Designing a minibinder against Exportin-4

The target was Exportin-4 from Arabidopsis thaliana, modelled with this sequence: MYIQINSNPVAAEATILSLHQSPQPYKACRYILENSQVANARFQAAAAIRKSAIREWSFLATDDKGGLISFCLGYVMQHANSSEGYVLSKVSSVAAQLA

The starting binder had this sequence: QNGSSASEEENEEIFEELAKRVIKKLSKAKKIVKKHGGHNKKTGLILDAFENVFKKLMKRKDSHDIIEQIPLLKALLQQLIKFLEKLEKKAQ

Predicted starting complex, target first:
């Protein structure tokens, strides 16, 4: 189901909007960052993580902050040769915000 | 309890040594990117991001959330060293 959403622009847009409205989008956003072939979807997933982390800064569990930092840095390392600098920039900004 | 503390102290020392070494290498790598003209804009952004993040992490390395992530951060630093070595070879 979710893989088919990436090939359907209307369904992909609805999924992205629900991510920005979700109070805890981290699992879904990490899945999109790891699996989506659509660069804008990956960018919006990173933006949704960053927005949620800022909103919940005081209430984030200690393990959640460290884990998000490690995930974001790992993502940047894994995709360092990608042509999608704006995705990498947004993902790295999440790590910097949480650090 | 002391046995567990010794293992955690060793990991923290290794992480600190790796982080200091990587920050040094990042500074060198940024100079290399500048010398080869600004067409390596993405590489420069990645190097700046890692430098910023690890400098911040070193300021609060005793925080509980950082201590718990040290094994993963060590692995990332080792990967980053390999990336920087490739960058240096490519520039030669």
């Amino acid at each position: 189901m979710y893989i088919q959403i990436n090939s359907n622009p209307v369904a992909a847009e609805a999924t992205i909007l629900s991510l920005h409205q979700s109070p805890q989008p981290y699992k879904a956003c990490r899945y999109i960052l790891e699996n989506s072939q659509v660069a804008n979807a990956r960018f919006q997933a990173a933006a949704a993580i960053r927005k949620s982390a800022i909103r919940e800064w005081s209430f984030l569990a200690t393990d959640d902050k460290g884990g998000l930092i490690s995930f974001c840095l790992g993502y940047v390392m894994q995709h360092a040769n990608s042509s999608e600098g704006y995705v990498l920039s947004k993902v790295s900004s999440v790590a910097a915000q949480l650090a | 309890q002391n046995g567990s503390s010794a293992s955690e102290e060793e990991n923290e020392e290794i992480f600190e040594e790796l982080a200091k070494r990587v920050i040094k290498k990042l500074s060198k790598a940024k100079k290399i990117v500048k010398k080869h003209g600004g067409h390596n804009k993405k590489t420069g952004l990645i190097l700046d991001a890692f430098e910023n993040v690890f400098k911040k992490l070193m300021k609060r390395k005793d925080s509980h959330d950082i201590i718990e992530q040290i094994p993963l951060l060590k692995a990332l630093l080792q990967q980053l060293i390999k990336f920087l070595e490739k960058l240096e070879k490519k520039a030669q």

All structures and outcomes here were computational predictions, not laboratory measurements.

Round 1 tried p.Lys42Arg/p.Phe50Tyr, both in the binder's second helix. Lys42 had hydrogen-bonded to the target backbone at Ala80 and Ser82, while Phe50 lay against target Leu73, Val76 and Met77. The variant ranked lower than the parent, the best design so far, and was dropped. In a shifted pose, Arg42 kept the Ser82 bond and touched Ala80 and Leu88, but Tyr50 retained only Leu73. A hydroxyl may sit poorly on that nonpolar patch, though neither substitution was tested alone.

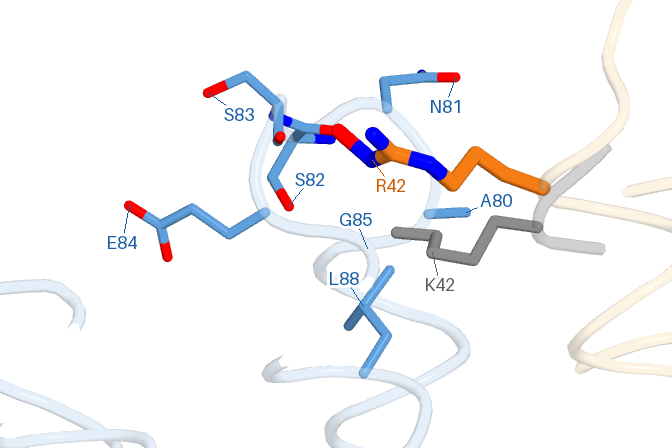
The p.Lys42Arg site near target Ala80, Ser82 and Leu88, with the old binder laid onto the new pose, the old side chain gray, the new one orange and target residues blue. The close-ups each come from a single predicted structure, whose polar contacts are dashed; the discussion ignores those that don't recur across predictions.

Round 2 paired p.Lys42Arg with p.Gln69Ala. Gln69, in the third helix, had rested on target Gly66 and hydrogen-bonded to Ser70. This pair was predicted to diminish binding, and the parent stayed. Arg42 bonded to the target's Ser82 backbone but not to Ala80, and Ala69 only grazed Gly66. A methyl group cannot replace an amide's hydrogen bond, which may explain part of the loss.

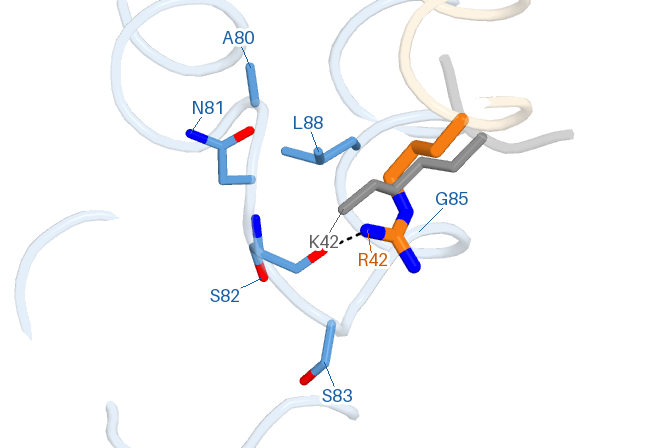
The p.Lys42Arg site beside target Ala80, Ser82, Ser83 and Gly85.

In round 3, p.Leu57Phe/p.Leu76Ala changed a leucine on each interface helix. Leu57 had contacted target Ile69 and Ala99, and Leu76 had covered target Ser70 and Leu73. The design ranked far lower and was discarded. It could not be placed reliably on the target, so its contacts were unknown. Adding bulk on one helix while removing it from the other plausibly spoiled the fit.

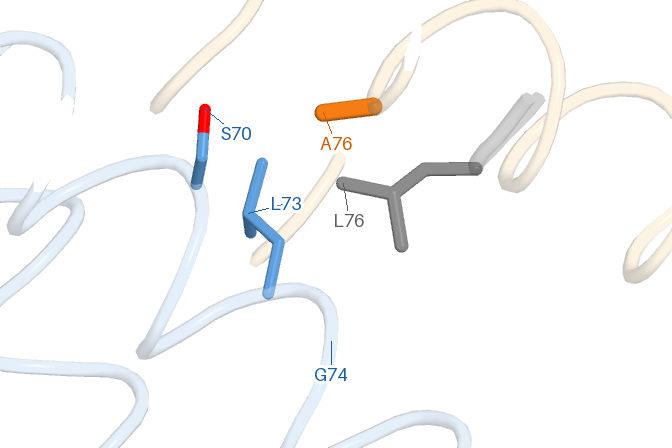
The p.Leu76Ala site with target Ser70, Leu73 and Gly74.

Round 4 introduced p.Val53Tyr/p.Lys56Val in the second helix. Val53 had nestled among target Leu73, Ala95 and Ala96, while Lys56 bonded to the Ala96 backbone and touched Ala99. Predicted binding fell sharply, so the parent was kept. No dependable binding mode emerged. Tyrosine may have been too large for the valine's niche, and valine at position 56 had no side-chain donor for the backbone bond.

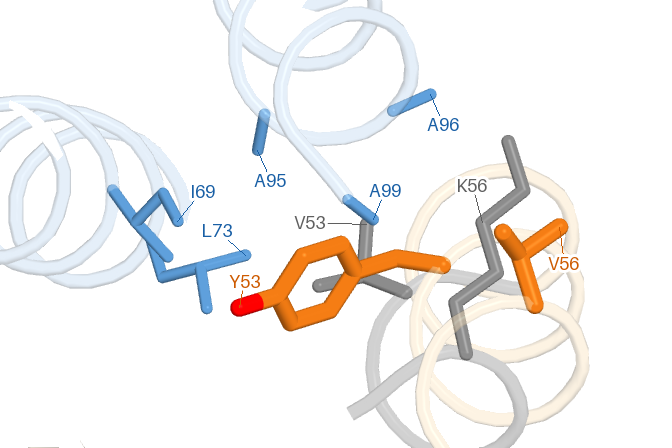
The p.Val53Tyr/p.Lys56Val sites near target Leu73, Ala95, Ala96 and Ala99.

Round 5 combined p.Ile46Phe/p.Glu68Lys. Ile46, in the second helix, had sat against target Val76 and Ala80, and Glu68, in the third, lay near the like-charged target Asp63. The variant ranked far below the parent and was set aside. Its placement was uncertain. Reversing the charge should in principle have relieved a repulsion, making crowding by the phenyl ring the likelier culprit, but that was only an inference.

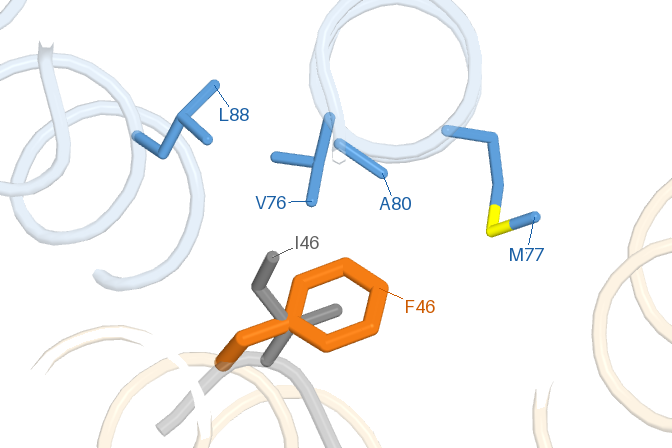
The p.Ile46Phe site with target Val76, Met77, Ala80 and Leu88.

For round 6 the substitutions were p.Lys42Ile/p.Asp65His. Lys42 had supplied backbone bonds to target Ala80 and Ser82, and Asp65, in the loop before the third helix, had touched target Thr62. The pair was predicted to diminish binding greatly and was not kept. The model found no convincing arrangement. Isoleucine lacks both the reach and the polar tip of lysine, although the loop change could also have contributed.

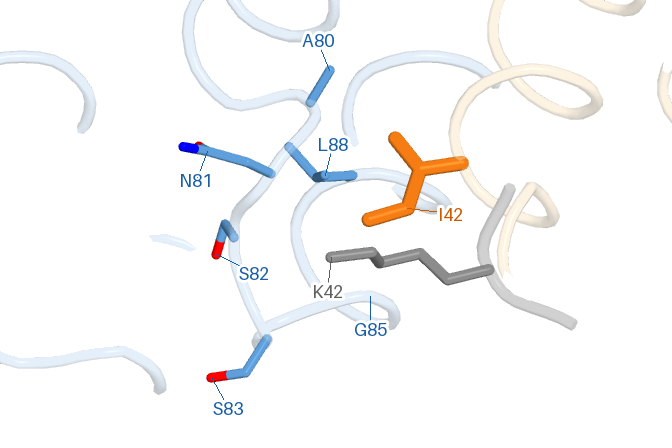
The p.Lys42Ile site near target Ala80, Ser82 and Gly85.

Round 7 tested p.Phe50Met/p.Arg60Ile. Phe50 had spanned target Leu73, Val76 and Met77, while Arg60, late in the second helix, bonded to the Leu98 backbone and touched Ala99. The result ranked lower, leaving the parent in place. The pose moved, Met50 held Leu73 and Met77 without Val76, and Ile60 made no lasting contact. Losing the arginine's anchor and the ring's broad face probably cost more than the shift recovered.

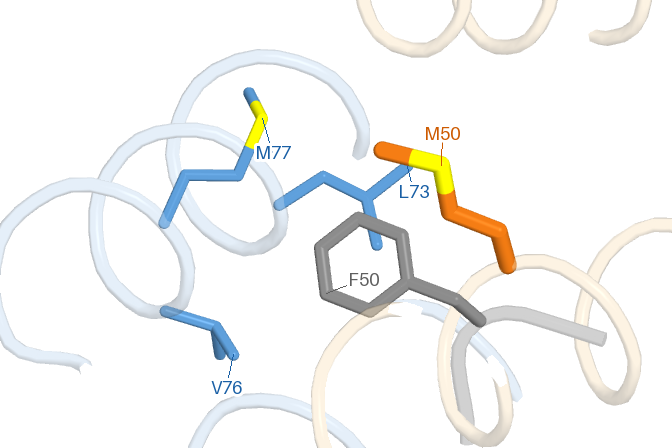
The p.Phe50Met site against target Leu73, Val76 and Met77.

Round 8 brought p.His64Asn/p.Gln79Tyr. His64, in the binder's loop, had leaned on target Thr62, and Gln79, in the third helix, had only brushed target Met77. A large drop in predicted binding followed, and the parent remained. The complex was too uncertain to interpret, and the modest earlier contacts did not explain so large an effect.

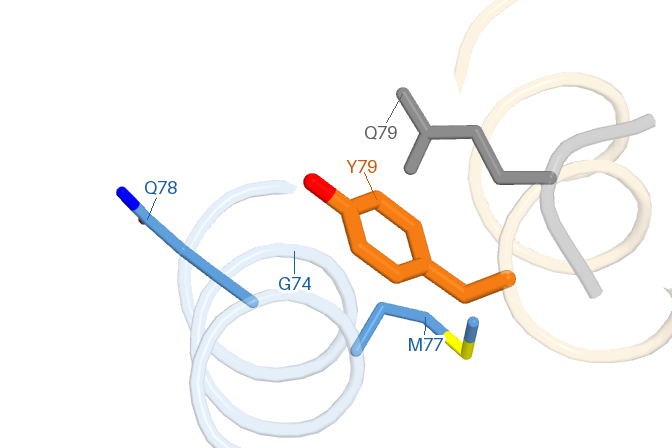
The p.Gln79Tyr site near target Gly74, Met77 and Gln78, with the variant laid onto the earlier design's pose.

In round 9, p.Phe50Glu/p.Leu73Glu placed an acid on each interface helix. Phe50 had covered the target's Leu73, Val76 and Met77, while the binder's own Leu73 had skimmed target Ser70 and Leu73. This design ranked far lower and was rejected. It had no trustworthy docked position. Burying carboxylates against a hydrophobic surface is costly, and that was the likely trouble.

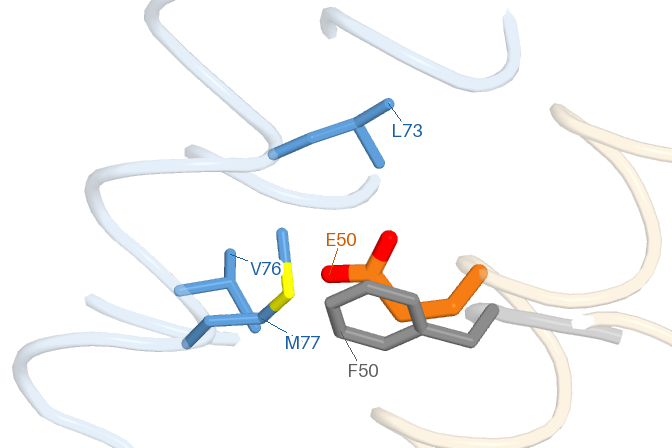
The p.Phe50Glu site facing target Leu73, Val76 and Met77.

Round 10 made p.Lys42Gln/p.Leu73His, replacing the lysine bonded to target Ala80 and Ser82 and the leucine lying lightly against target Ser70 and Leu73. The variant ranked about level with the parent, which was retained. Gln42 preserved both backbone bonds and touched target Leu88, while binder His73 made no persistent contact. Position 42 therefore seemed not to require a positive charge, and position 73 tolerated a neutral polar residue.

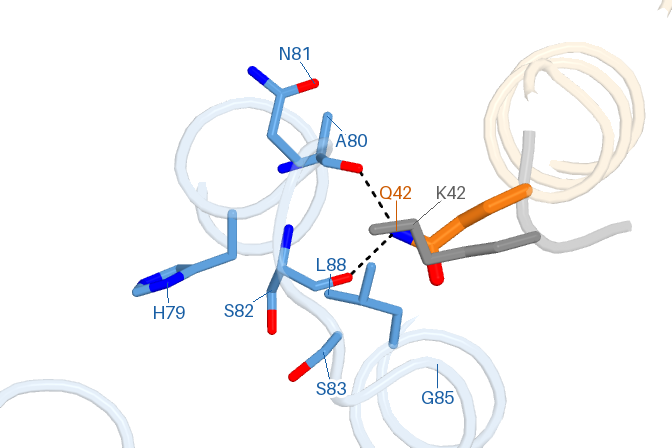
The p.Lys42Gln site with target Ala80, Ser82 and Leu88.

Round 11 joined p.Lys56Val with p.Asp65Trp. Lys56 had engaged target Ala96 and Ala99, and Asp65 had rested on target Thr62. Together they were predicted to diminish binding, and neither was carried forward. The binder's position was unresolved. As in round 4, valine may have been too short to replace the lysine, though the bulky loop tryptophan was also suspect.

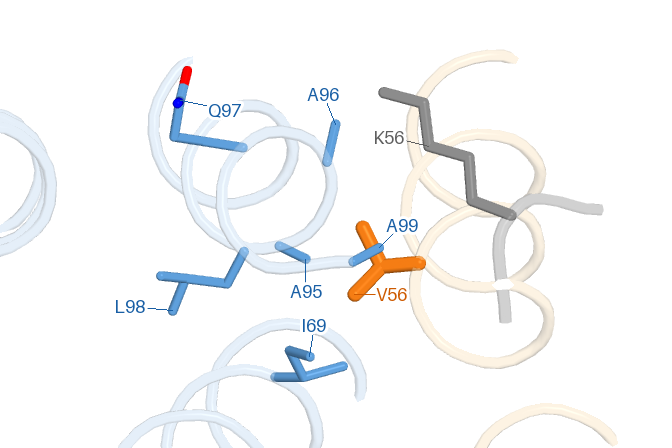
The p.Lys56Val site near target Ala96 and Ala99, with the variant laid onto the earlier design's pose.

Round 12 applied p.Lys42Arg/p.Ile46Met, one helical turn apart. Lys42 had bonded to target Ala80 and Ser82, and Ile46 had contacted Val76 and Ala80. The design ranked far lower, and the parent stood. No reliable complex was obtained. Arginine had allowed a defined pose in rounds 1 and 2, so this result, together with round 5, hinted that position 46 preferred isoleucine's compact, branched shape.

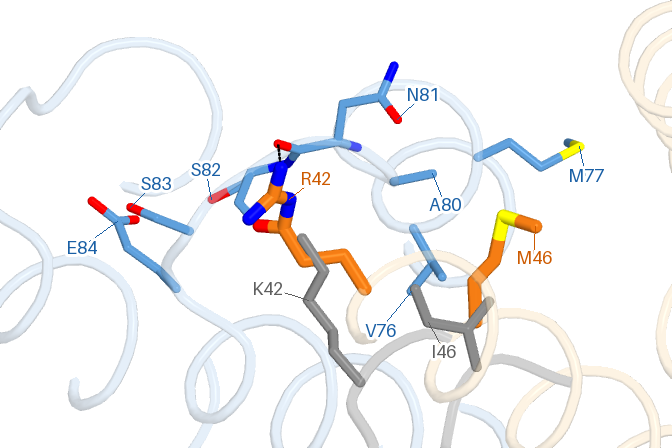
The p.Lys42Arg/p.Ile46Met sites beside target Val76, Met77, Ala80 and Ser82.

Round 13 tried p.Ala49Asp/p.Ile67Lys. Ala49, in the second helix, had just reached target Ser92, and Ile67, in the third, had no consistent target contact. The pair was predicted to boost binding and became the new parent. Asp49 hydrogen-bonded to Ser92, while Lys67 stayed clear of the target. The pose shifted, bringing binder Ile46 onto target Met77 and Arg60 onto target Trp57, while Phe50 left Val76. A carboxylate suits a serine hydroxyl, so the new bond was a plausible cause, though Lys67 could have helped indirectly.

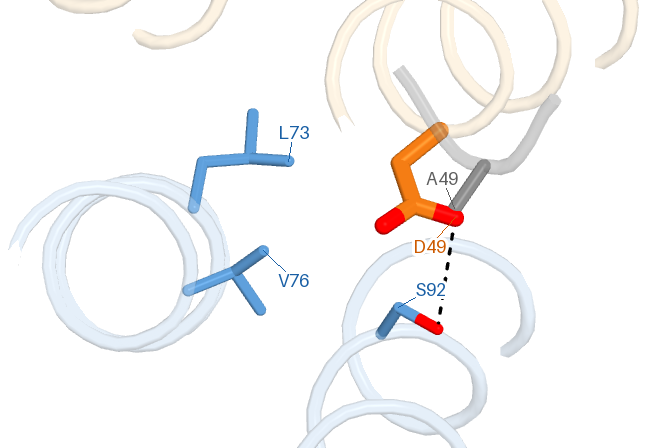
The p.Ala49Asp site with target Ser92, Leu73 and Val76.

Round 14 put p.Lys42Val/p.Gln79Lys into that parent, where Lys42 touched target Ala80 and bonded to the Ser82 backbone, and Gln79 now lay across target Ser70, Leu73 and Met77. The variant ranked far lower and was abandoned. Val42 kept only Ala80, and Lys79 met Ser70 and Gly74 but left Leu73 and Met77. A charge may have been unwelcome beside those nonpolar residues, and valine, like isoleucine earlier, probably lacked reach.

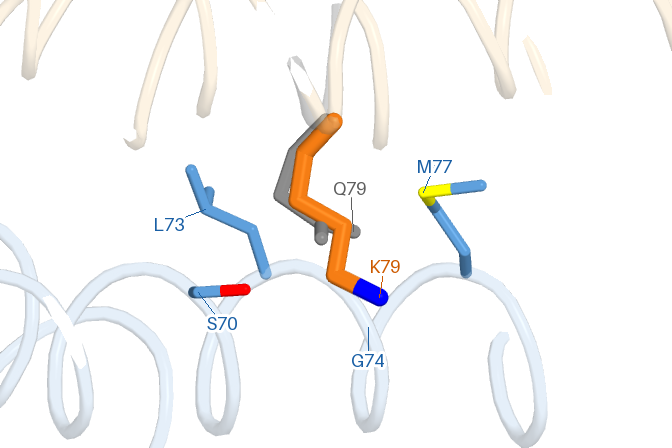
The p.Gln79Lys site near target Ser70, Leu73, Gly74 and Met77.

Round 15 examined p.Leu57Phe/p.Glu68Leu. Leu57 had contacted target Ala99, and Glu68 had been in marginal contact with target Thr62. Predicted binding diminished, so the parent was unchanged. The binder adopted a different pose, with Phe57 on target Met77 and Leu68 making no stable contact. Taken with round 3, this suggested that a ring fitted poorly in the leucine's original place.

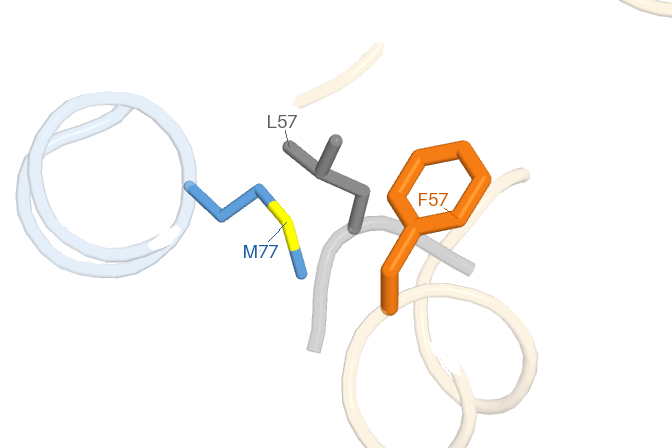
The p.Leu57Phe site with target Met77, with the old binder laid onto the new pose.

In round 16 came p.His36Ala/p.Lys42Arg. His36, in the first helix, had no regular target contact, while Lys42 touched target Ala80 and bonded to Ser82. This design ranked higher and took over as the parent. Ala36 remained off the interface. Arg42 gave up the Ser82 bond but lay against target Ala80 and Leu88, and binder Ile46 regained Ala80. Improved packing may have helped, but arginine had also appeared in three lower-ranked variants, so any benefit probably depended on its partners or the shifted pose.

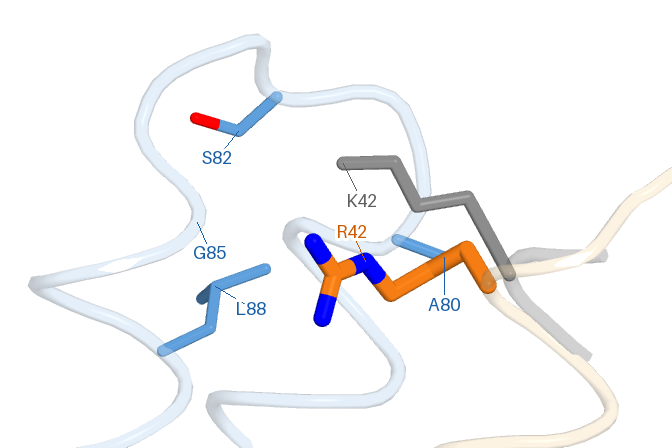
The p.Lys42Arg site among target Ala80, Ser82, Gly85 and Leu88.

Round 17 made p.Lys82Arg/p.Phe83Met in the third helix. Lys82 had grazed target Met77, and Phe83 had pressed against it. Predicted binding was essentially unchanged, and the parent was kept. Met83 maintained that contact and Arg82 made none consistently, while a shift moved binder Arg42 onto target Gly85 and Tyr86. Methionine apparently supplied enough nonpolar surface at position 83.

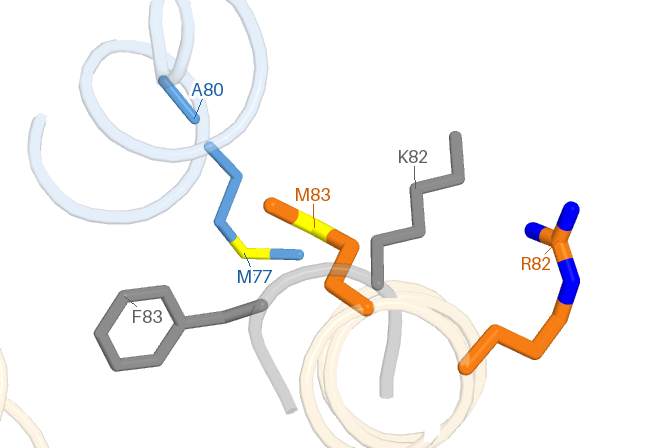
The p.Lys82Arg/p.Phe83Met sites near target Met77 and Ala80, with the old binder laid onto the new pose.

Round 18 tested p.Leu26Ile/p.Lys61Arg, in the first and second helices, where neither original residue had a sustained target contact. The variant ranked about the same and did not replace the parent. Neither new residue engaged the target, as might be expected of conservative substitutions away from the interface.

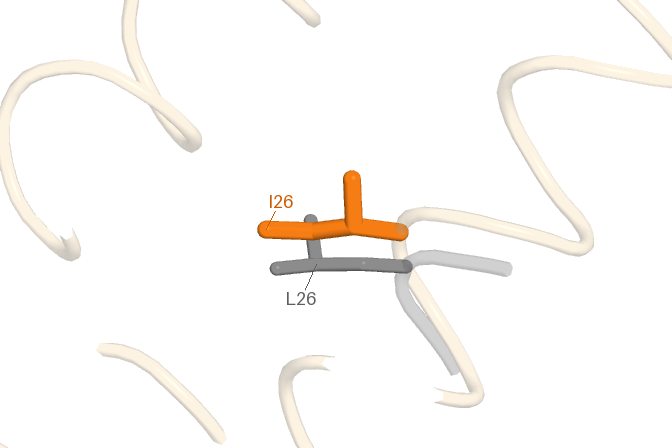
The p.Leu26Ile site, with no target residue close enough to be drawn.

Round 19 combined p.Phe50Ile/p.Leu57Pro in the second helix. Phe50 had rested on target Leu73 and Met77, and Leu57 on target Ala99. The pair was predicted to diminish binding severely and was discarded. In a shifted pose, Ile50 made only glancing contact with Leu73 and Val76, and Pro57 lost hold of the target. Isoleucine probably covered too little of the patch, and proline may have distorted the helix.

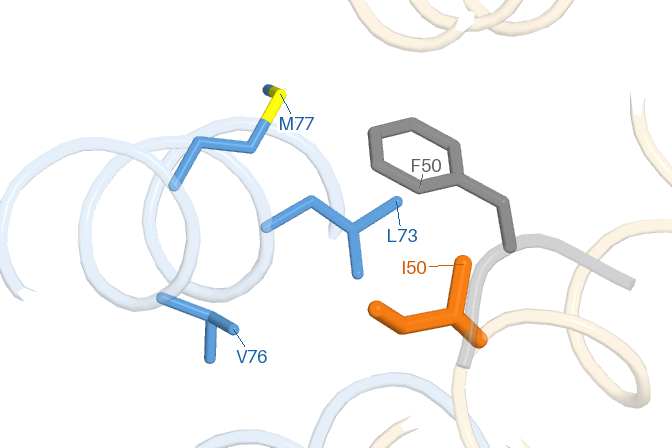
The p.Phe50Ile site facing target Leu73, Val76 and Met77.

The best design was the round 16 parent, carrying p.His36Ala/p.Lys42Arg/p.Ala49Asp/p.Ile67Lys. It ranked far higher than the start and had a confidently predicted interface.

Its sequence was: QNGSSASEEENEEIFEELAKRVIKKLSKAKKIVKKAGGHNKRTGLILDDFENVFKKLMKRKDSHDIKEQIPLLKALLQQLIKFLEKLEKKAQ

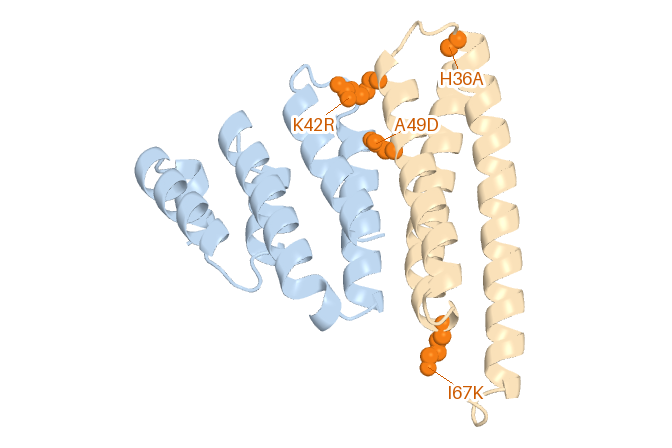
The whole final complex, with the target pale blue, the binder pale orange and side chains that differ from the start shown as orange spheres.

The predictions favored a binder that covered the target's Leu73, Val76, Met77 and Ala80 with well-fitted nonpolar side chains, here isoleucine at binder position 46, phenylalanine at 50, and phenylalanine or methionine at 83. Neutral Gln79 lay across target Ser70, Leu73 and Met77. Binder Val53 and Leu57 suited the target's Ala95 and Ala99, while Pro71, Leu72 and Ala75 met the stretch from target Thr62 to Ile69.

Around that core, the predictions favored a hydrogen-bond acceptor such as aspartate at binder position 49, facing target Ser92, and a long side chain with a polar tip at 42, near target Ala80 and Leu88. They also favored keeping Lys56 and Arg60, which reached target Ala96 and Ala99, with Arg60 also meeting Trp57.

Disfavored designs put charge against the hydrophobic patch, replaced Ile46 or Phe50, added rings at binder positions 53, 57 or 79, placed short branched residues at 42, 56 or 60, trimmed Gln69 or Leu76 to alanine, altered loop residues His64 or Asp65, or put proline within the second helix. Because every substitution came with a partner, these remained inferred preferences rather than isolated effects.